# Fitting an antibody to a polymerase beta nucleotidyltransferase domain

An exposed beta strand poses a double chemical problem: its backbone needs hydrogen-bond partners, while its nonpolar side chains need cover from water. The target, a polymerase beta nucleotidyltransferase domain-containing protein from the FCB group, presents a valine-rich strand flanked by charged residues.

Target sequence: MNEIDQIIKNYDPEKVILFGSRVKSNSKEDSDYDFLIIKDTKTRRLNRREEALEGIYLKVPIDLLILTPEEIEYLKKMKSEFLKEILDEGVVVYEKR

Starting antibody Fv: VH: QVQLVQSGAEVKKPGASVKVSCKASGYIYGSPQSHWVRQAPGQGLEWMGRINLLTGATKYAPRLQDRVTMTRDTSTSTVYMELSSLRSEDTAVYYCARLVWASGVIFLVWGQGTTVTVSS VL: DVVMTQSPLSLPVTLGQPASISCKSSQSLLKKKGNNYLNWFQQRPGQSPRRLIYKASDRASGVPDRFSGSGSGTDFTLKISRVEAEDVGVYYCMQDLKTPYTFGQGTRLEIK

The two are predicted to dock like this:
């Protein structure tokens, strides 16, 4: 799916994970995509989606959960079941070296 | 193109153990979950379990959980399935499988299969 | 465990004719957002399995459009609109809603 590749190129995240109902899916234009984006940023959480999508027009519904590495570590320490499911069952689509 | 390459065929006696390997042919984006599925001659498919390549966490089919052990080596991107106390009914082709992300598409990729024969 | 039951177990078909395979699960496979956790696999003689359909009706990449899946909840169907020689093999449904993941018994498709 081309939109996520454009987001990766423009936003330069640390890691991107596909989760939710599309984990076992190929691209269907009219289905929701759920992505966890790990990005080292000082932008407030509520403003991150707009920043990540700057200059990008979506053809399909995309939900972005954008967290910093520090927020990820906090959720791991708190044993978030939601994060655990994403990390265990999600499909990594990008990881910065 | 991504391939899962499995270790070669094995012949074992009852009571022995077998360890089958499954290695990705290159770097893979995808699910960290590697699955093992077996198929006895002329029979259907049986899911044996899965292992998370990154964490080592496992989930086994209850029918096999006392005899199966899955491990991984993150440095070589290899997963292993070991089945102990082998019986003749364990004669099967053993497959590994994994979801892979390539070119914006999710593929379910299977290894070529490893034949394990258990005979006296 | 979720029991998956296929019918028929043997399916002889004339080339160019349609084929239909039924799969029933002992529990509903329908979950949030209307997704059914039902897959169809094809295994050609001597080969590893290949996924044809996931989420009951979505074709996997590279699968010809003569293959279609339908159904919801506990009743599912795989259809081949026009059987070709390369379609010979065994077809399995599989649920991936809850572990252990389970397959149907298989349906052997043969050309008459």
């Amino acid at each position: 799916m081309n939109e996520i590749d454009q987001i990766i190129k423009n936003y330069d995240p640390e890691k991107v994970i596909l989760f939710g109902s599309r984990v076992k899916s190929n691209s269907k234009e009219d289905s929701d995509y759920d992505f966890l984006i790990i990005k080292d940023t000082k932008t407030r959480r509520l403003n991150r989606r707009e920043e990540a999508l700057e200059g990008i027009y979506l053809k399909v519904p995309i939900d972005l959960l954008i967290l910093t590495p520090e927020e990820i570590e906090y959720l791991k320490k708190m044993k978030s079941e939601f994060l655990k499911e994403i990390l265990d069952e999600g499909v990594v689509v990008y990881e910065k070296r | 193109q991504v391939q899962l390459v499995q270790s070669g065929a094995e012949v074992k006696k009852p009571g022995a153990s077998v360890k089958v390997s499954c290695k990705a042919s290159g770097y893979i984006y995808g699910s960290p979950q590697s699955h093992w599925v077996r198929q006895a001659p002329g029979q259907g498919l049986e899911w044996m379990g899965r292992i998370n390549l990154l964490t080592g966490a496992t989930k086994y089919a209850p029918r096999l959980q006392d005899r199966v052990t899955m491990t991984r080596d993150t440095s070589t991107s290899t997963v292993y399935m070991e089945l102990s106390s082998l019986r003749s009914e364990d004669t099967a082709v053993y497959y590994c499988a994994r979801l892979v992300w390539a070119s914006g598409v999710i593929f379910l990729v299977w290894g070529q299969g490893t034949t394990v024969t258990v005979s006296s | 465990d979720v029991v998956m039951t296929q019918s028929p177990l043997s399916l002889p078909v004339t080339l160019g004719q349609p084929a239909s395979i039924s799969c029933k699960s002992s529990q509903s496979l329908l979950k949030k957002k209307g997704n059914n956790y039902l897959n169809w696999f094809q295994q050609r003689p001597g080969q590893s399995p290949r996924r044809l359909i996931y989420k009951a009706s979505d074709r996997a990449s590279g699968v010809p459009d003569r293959f279609s899946g339908s159904g919801s909840g506990t009743d599912f169907t795989l259809k081949i609109s026009r059987v070709e020689a390369e379609d010979v093999g065994v077809y399995y449904c599989m649920q991936d809603l809850k572990t252990p993941y389970t397959f149907g018994q298989g349906t052997r498709l043969e050309i008459k």

All structures and binding outcomes here are computed, reflecting a model's assessment of the interface, and none is measured. Numbering runs sequentially along each chain.

Initially, heavy-chain CDR-H1 lies along target V92 to E95, and heavy-chain W101 rests on target V91 and V93. Each mutant is made from, and compared with, the working design, meaning the best so far.

## Mutant 1: heavy-chain G30E, light-chain K55N

Heavy-chain G30 shares a backbone hydrogen bond with target V92, and light-chain K55 grazes target S21 and S25. How do glutamate and asparagine fare in their places?

Result: The mutant ranks far lower, and the model cannot place it reliably. Glutamate may disturb the backbone pairing, though either change could contribute.

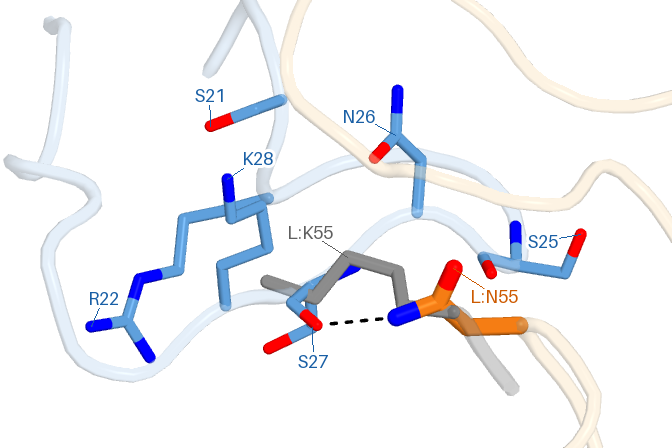
Light-chain K55N, old side chain gray and new orange, with target residues including S21 and S25 in blue. These views use one predicted model apiece and draw its polar contacts as dashes; some don't hold up in repeat predictions, and the text doesn't count them.

## Mutant 2: heavy-chain Y29F

Heavy-chain Y29 lies against target V92 through E95 and hydrogen-bonds to the E95 backbone. What does removing its hydroxyl do?

Result: The change is predicted to be neutral and is not kept. Phenylalanine loses the hydrogen bond but covers the same residues, suggesting that the ring matters more than the hydroxyl.

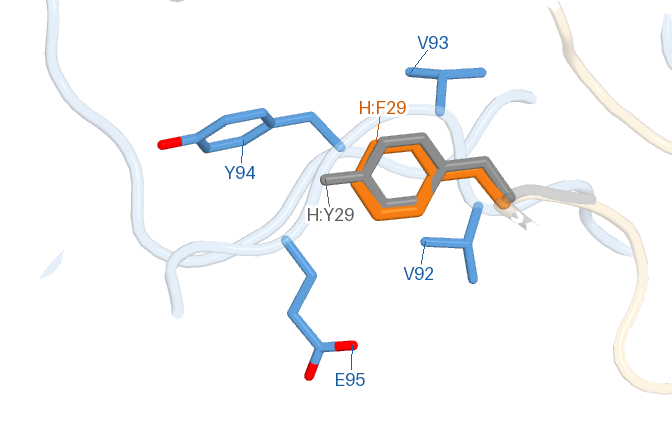
Heavy-chain Y29F with target V92 through E95.

## Mutant 3: heavy-chain L54E and F107W

Neither heavy-chain L54, in CDR-H2, nor F107, in CDR-H3, touches the target consistently. What follows from an acid at the first and a larger ring at the second?

Result: This pair comes out ahead in the prediction and enters the working design. Heavy-chain E54 forms a salt bridge with target K15, despite sitting near the like-charged E95. The tryptophan makes no lasting contact, so the bridge is a plausible explanation, but neither change is tested alone.

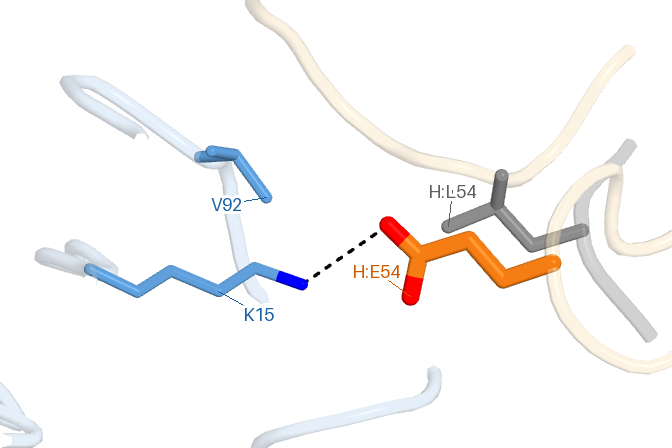
Heavy-chain L54E with target K15 and V92.

## Mutant 4: heavy-chain Y29W, G30E and S31G, light-chain Y54S

Heavy-chain Y29 covers the target strand, G30 pairs with its backbone, and S31 brushes target D88 and G90 through V92. Light-chain Y54, in the framework, has no stable contact. What happens when all four change?

Result: By the model, binding is far less likely, and no dependable pose emerges. The glutamate shared with mutant 1 is a suspect, although the other changes cloud the cause.

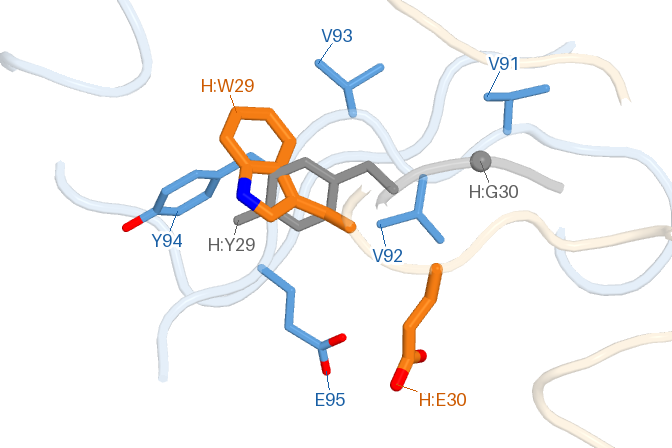
Heavy-chain Y29W and G30E with target V91 through E95.

## Mutant 5: heavy-chain Y29F and V105I

Heavy-chain Y29 rests on target V92 through E95, while heavy-chain V105 has no regular partner. How does phenylalanine fare alongside isoleucine?

Result: The ranking is about level, so the working design stands. The ring retains its packing and the isoleucine only skims target N26, probably too lightly to matter.

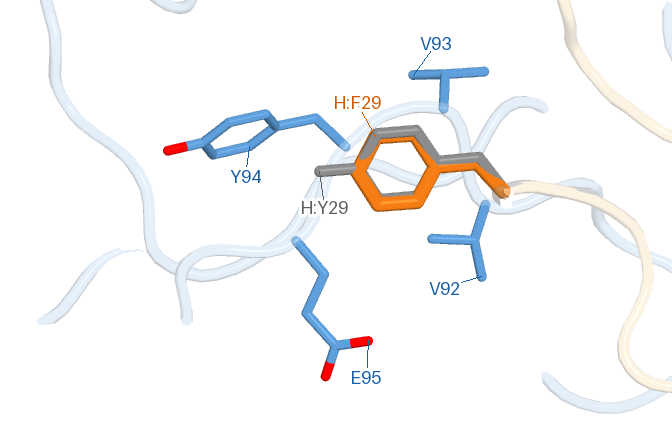
Heavy-chain Y29F beside target V92, V93, Y94 and E95.

## Mutant 6: heavy-chain Y29F, G30P and Q33A, light-chain G34R

Heavy-chain Y29 and G30 hold the target strand, and heavy-chain Q33 hydrogen-bonds to the backbone of target D88. Light-chain G34 makes no sustained contact. What does this combination do?

Result: It is predicted to be strongly deleterious, with no trustworthy placement. Proline lacks an amide hydrogen and restricts the backbone, while alanine cannot replace glutamine's side-chain hydrogen bond. Either could contribute.

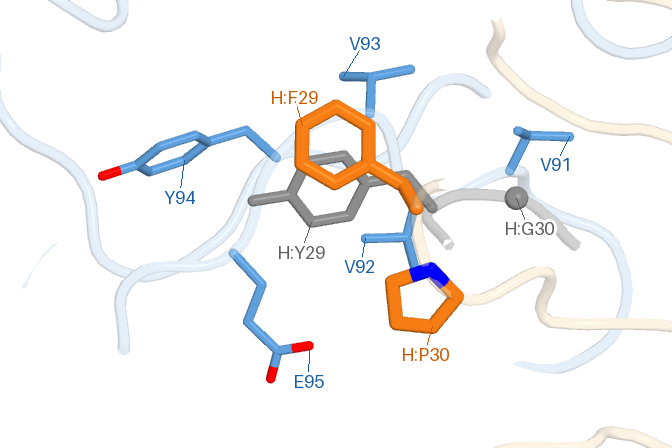
Heavy-chain Y29F and G30P with target V91 through E95.

## Mutant 7: heavy-chain G30T

Heavy-chain G30 meets target V92 backbone to backbone. What is the effect of threonine here, with nothing else altered?

Result: The mutant ranks lower. The hydrogen bond survives and heavy-chain P32 gains contact with target D88, but heavy-chain W101 loses its packing against target V91. Accommodating a side chain seems to disturb the surrounding fit.

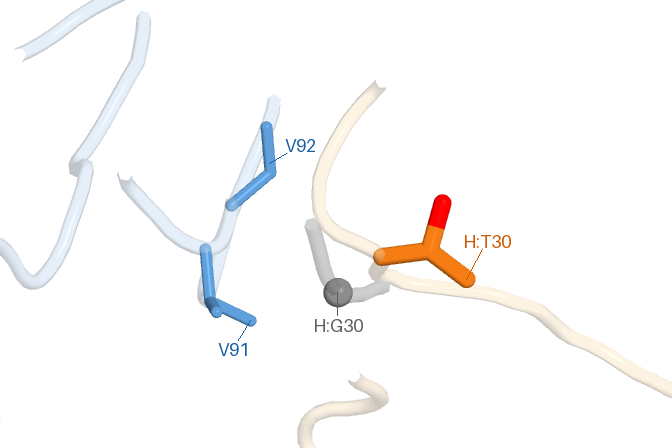
Heavy-chain G30T with target V91 and V92.

## Mutant 8: heavy-chain S31A

Heavy-chain S31 lightly touches target D88 and G90 through V92. How does alanine compare?

Result: The prediction is essentially unchanged, and serine stays. Alanine makes similarly faint contact with target E89 through V92, so the hydroxyl appears to add little.

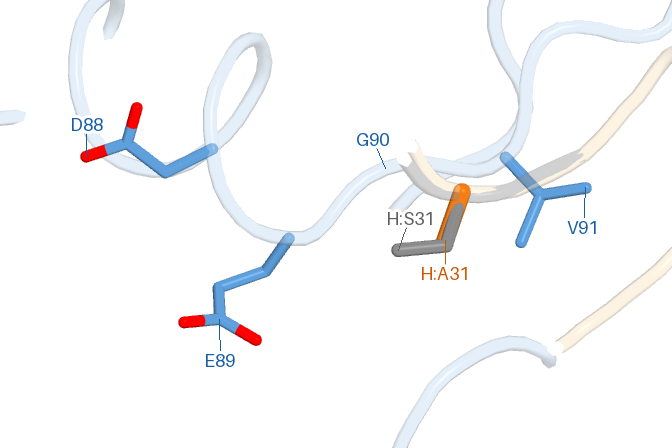
Heavy-chain S31A with target D88 through V91.

## Mutant 9: heavy-chain I106V

Heavy-chain I106, in CDR-H3, sits against the nonpolar target residues L18 and V91. What comes of shortening it by one carbon?

Result: Valine is predicted to be beneficial and is carried forward. It still meets target V91 but gives up L18, and heavy-chain W101 also loses target V91. These losses do not explain the gain, though a smaller residue may fit a tight space more easily.

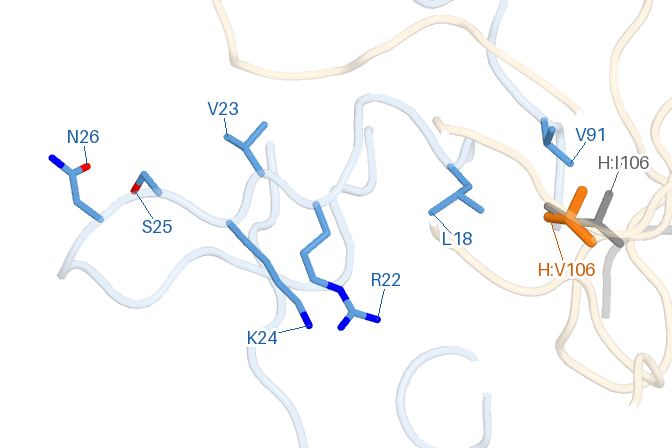
Heavy-chain I106V with target residues including L18, V23 and V91.

## Mutant 10: heavy-chain G30T, light-chain K33N

Heavy-chain G30 pairs with target V92, and light-chain K33 just reaches target V23. How do threonine and asparagine perform together?

Result: They come out behind in the prediction. Both contacts persist, but the antibody shifts: heavy-chain P32 meets target D88, and light-chain N35 loses a hydrogen bond to target S21. Given mutant 7, threonine is the likelier cause.

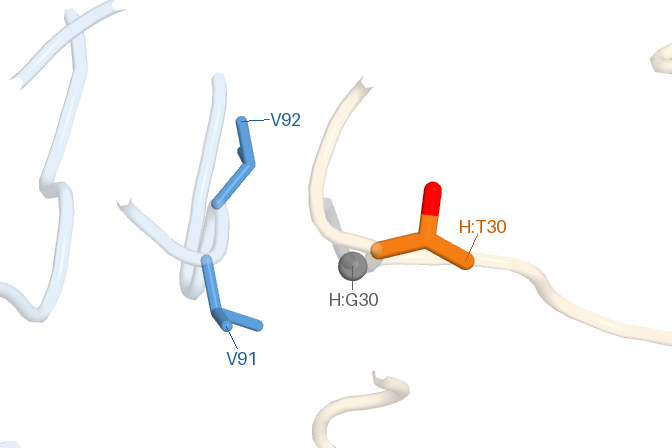
Heavy-chain G30T beside target V91 and V92.

## Mutant 11: heavy-chain G30N, light-chain G34S

Heavy-chain G30 bonds to the backbone of target V92, while light-chain G34 now grazes target V23. What if both glycines gain small polar side chains?

Result: This mutant is much less likely to bind, by the model, and its position is uncertain. Disrupted strand pairing would fit the earlier glycine replacements, although the serine's effect is not separated.

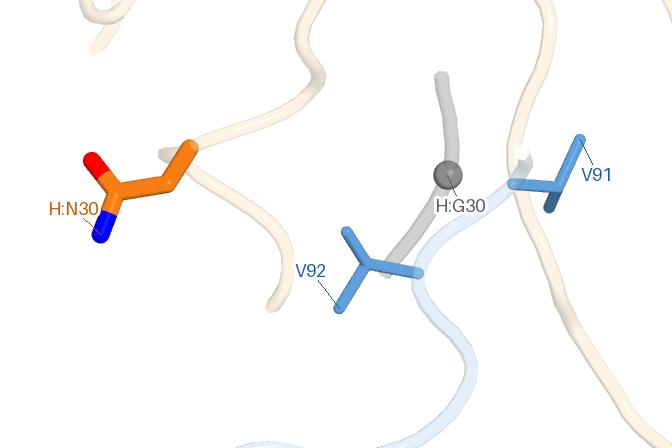
Heavy-chain G30N, laid onto the earlier design's pose, with target V91 and V92.

## Mutant 12: heavy-chain Y29F, S31G and S103G, light-chain K33D

Heavy-chain Y29 covers the target strand, S31 brushes its start, and S103 has no consistent contact. Light-chain K33 skims target V23. What follows from removing three hydroxyls and reversing a charge?

Result: The mutant ranks higher and becomes the working design. Phenylalanine keeps the ring contacts, and the other new residues touch lightly or not at all. Heavy-chain P32 settles against target D88, and heavy-chain E54 no longer lies near target E95. Both shifts also occur in mutants 7 and 10, so contacts alone do not explain the gain. The glycines may let the loops relax.

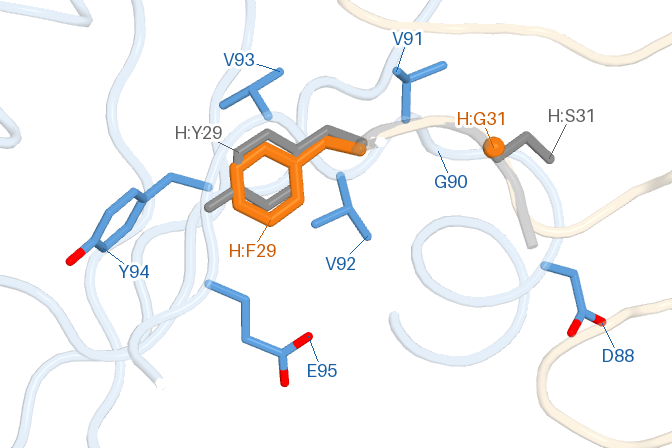
Heavy-chain Y29F and S31G with target D88 and G90 through E95.

## Mutant 13: heavy-chain G104E, light-chain D33Y, N35P and Y54N

Heavy-chain G104 shares a backbone hydrogen bond with target M1. Light-chain D33 and N35 brush the target's S21 to K24 loop, while light-chain Y54 has no steady partner. How do their replacements fare?

Result: The mutant falls far behind in the prediction. Heavy-chain E104 rests against target M1 without the hydrogen bond, and light-chain Y33 and P35 lose touch with the loop. These losses may outweigh the gains, which include a hydrogen bond from light-chain N54 and a salt bridge from light-chain D96, both to target K24.

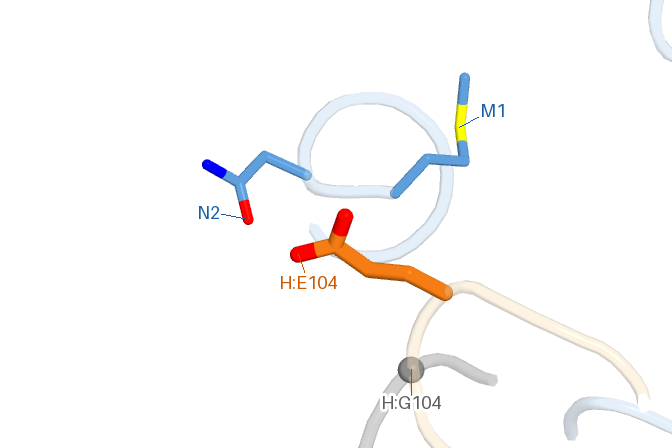
Heavy-chain G104E with target M1 and N2.

## Mutant 14: heavy-chain G30I

Heavy-chain G30 pairs with target V92 in a run of valines. How does a nonpolar isoleucine suit this setting?

Result: The change is predicted to be severely deleterious, leaving no convincing pose. The close backbone approach probably requires glycine's size or flexibility, however nonpolar the neighbors are.

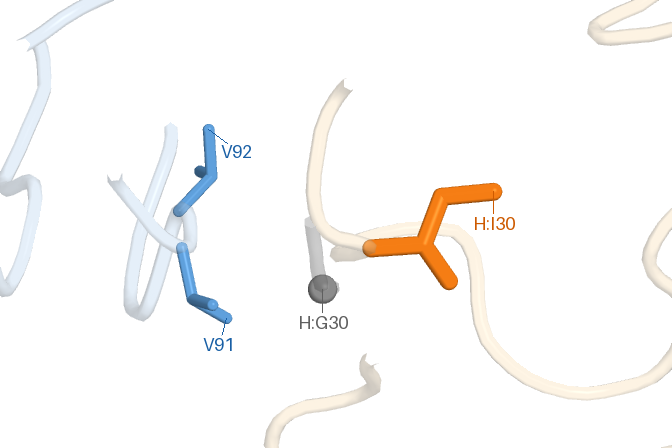
Heavy-chain G30I with target V91 and V92.

## Mutant 15: heavy-chain V106F

Heavy-chain V106 leans on target V91. What does an aromatic ring do here?

Result: The mutant ranks far lower, and the model finds no reliable arrangement. With valine ahead of isoleucine and phenylalanine well behind, space here appears limited.

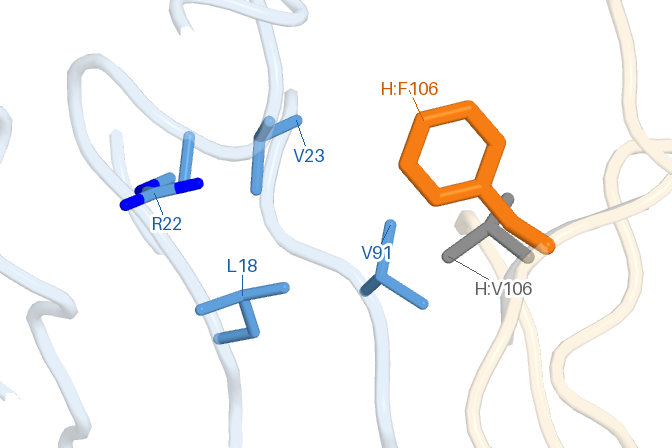
Heavy-chain V106F with target L18, R22, V23 and V91.

## Mutant 16: heavy-chain G31F, light-chain N35M

Heavy-chain G31 grazes target G90 through V92, and light-chain N35 skims target S21 through K24. What happens with larger, nonpolar residues?

Result: Predicted binding becomes far less likely, with no clear placement. Phenylalanine may crowd a spot that accepts glycine, alanine and serine, though methionine could also contribute.

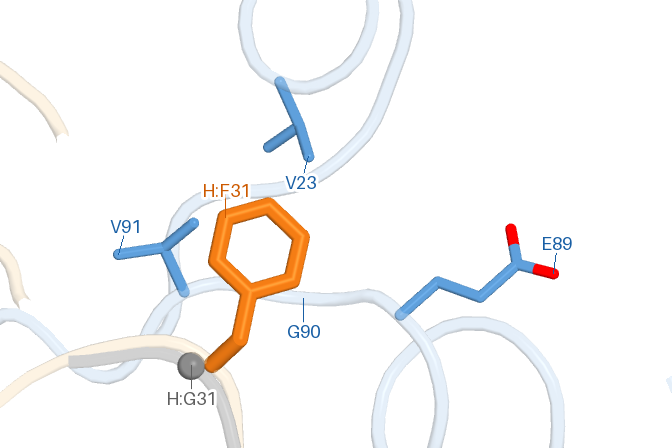
Heavy-chain G31F with target V23 and E89 through V91.

## Mutant 17: heavy-chain F29H, G31L and L99Y, light-chain N35D

Heavy-chain F29 and G31 line the target strand, heavy-chain L99 presses on target V91, and light-chain N35 brushes target S21 through K24. How does this set compare?

Result: It comes out far behind in the prediction and cannot be positioned with confidence. Extra bulk near target V91 is a possible reason, but no single change can be blamed.

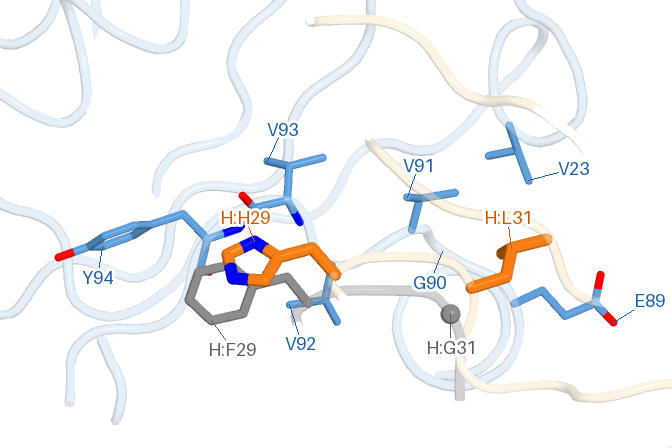
Heavy-chain F29H and G31L with target V23 and E89 through Y94.

## The final design

Mutant 12 is the best overall. It carries heavy-chain Y29F, S31G, L54E, S103G, I106V and F107W, plus light-chain K33D. It ranks far higher than the start, and its interface is predicted with moderate confidence.

Final sequence: VH: QVQLVQSGAEVKKPGASVKVSCKASGYIFGGPQSHWVRQAPGQGLEWMGRINLETGATKYAPRLQDRVTMTRDTSTSTVYMELSSLRSEDTAVYYCARLVWAGGVVWLVWGQGTTVTVSS VL: DVVMTQSPLSLPVTLGQPASISCKSSQSLLKKDGNNYLNWFQQRPGQSPRRLIYKASDRASGVPDRFSGSGSGTDFTLKISRVEAEDVGVYYCMQDLKTPYTFGQGTRLEIK

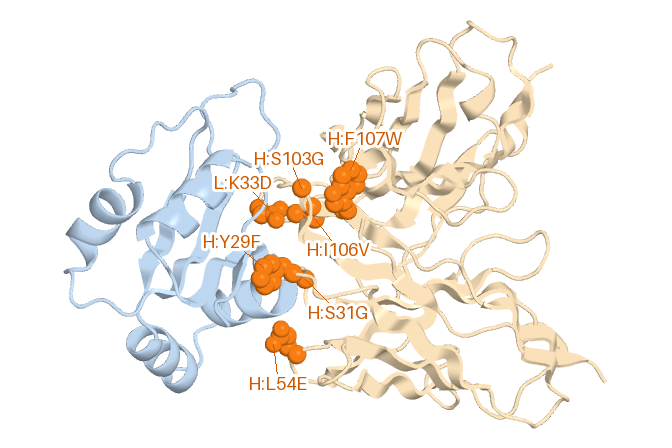
The final complex, with the target pale blue, the binder pale orange and side chains that differ from the start as orange spheres.

## What this target wants from a binder

The predictions favor a CDR-H1 that lies close along the target strand. That means phenylalanine or tyrosine at heavy-chain 29, glycine at 30 for backbone pairing with target V92, and a small residue at 31. Heavy-chain P32 and Q33 add contacts with target D88.

In CDR-H3, heavy-chain L99, W101 and V106 supply nonpolar cover for target L18, V91 and V93, with compact valine preferred at heavy-chain 106. Heavy-chain G104 bonds to the backbone of target M1. An acid at heavy-chain 54 may help, although its salt bridge is not among the final design's main contacts.

The predictions disfavor every replacement tried at heavy-chain 30 and phenylalanine at 106. Less certainly, since the changes come in groups, they also argue against bulk at heavy-chain 31, 99 and 104.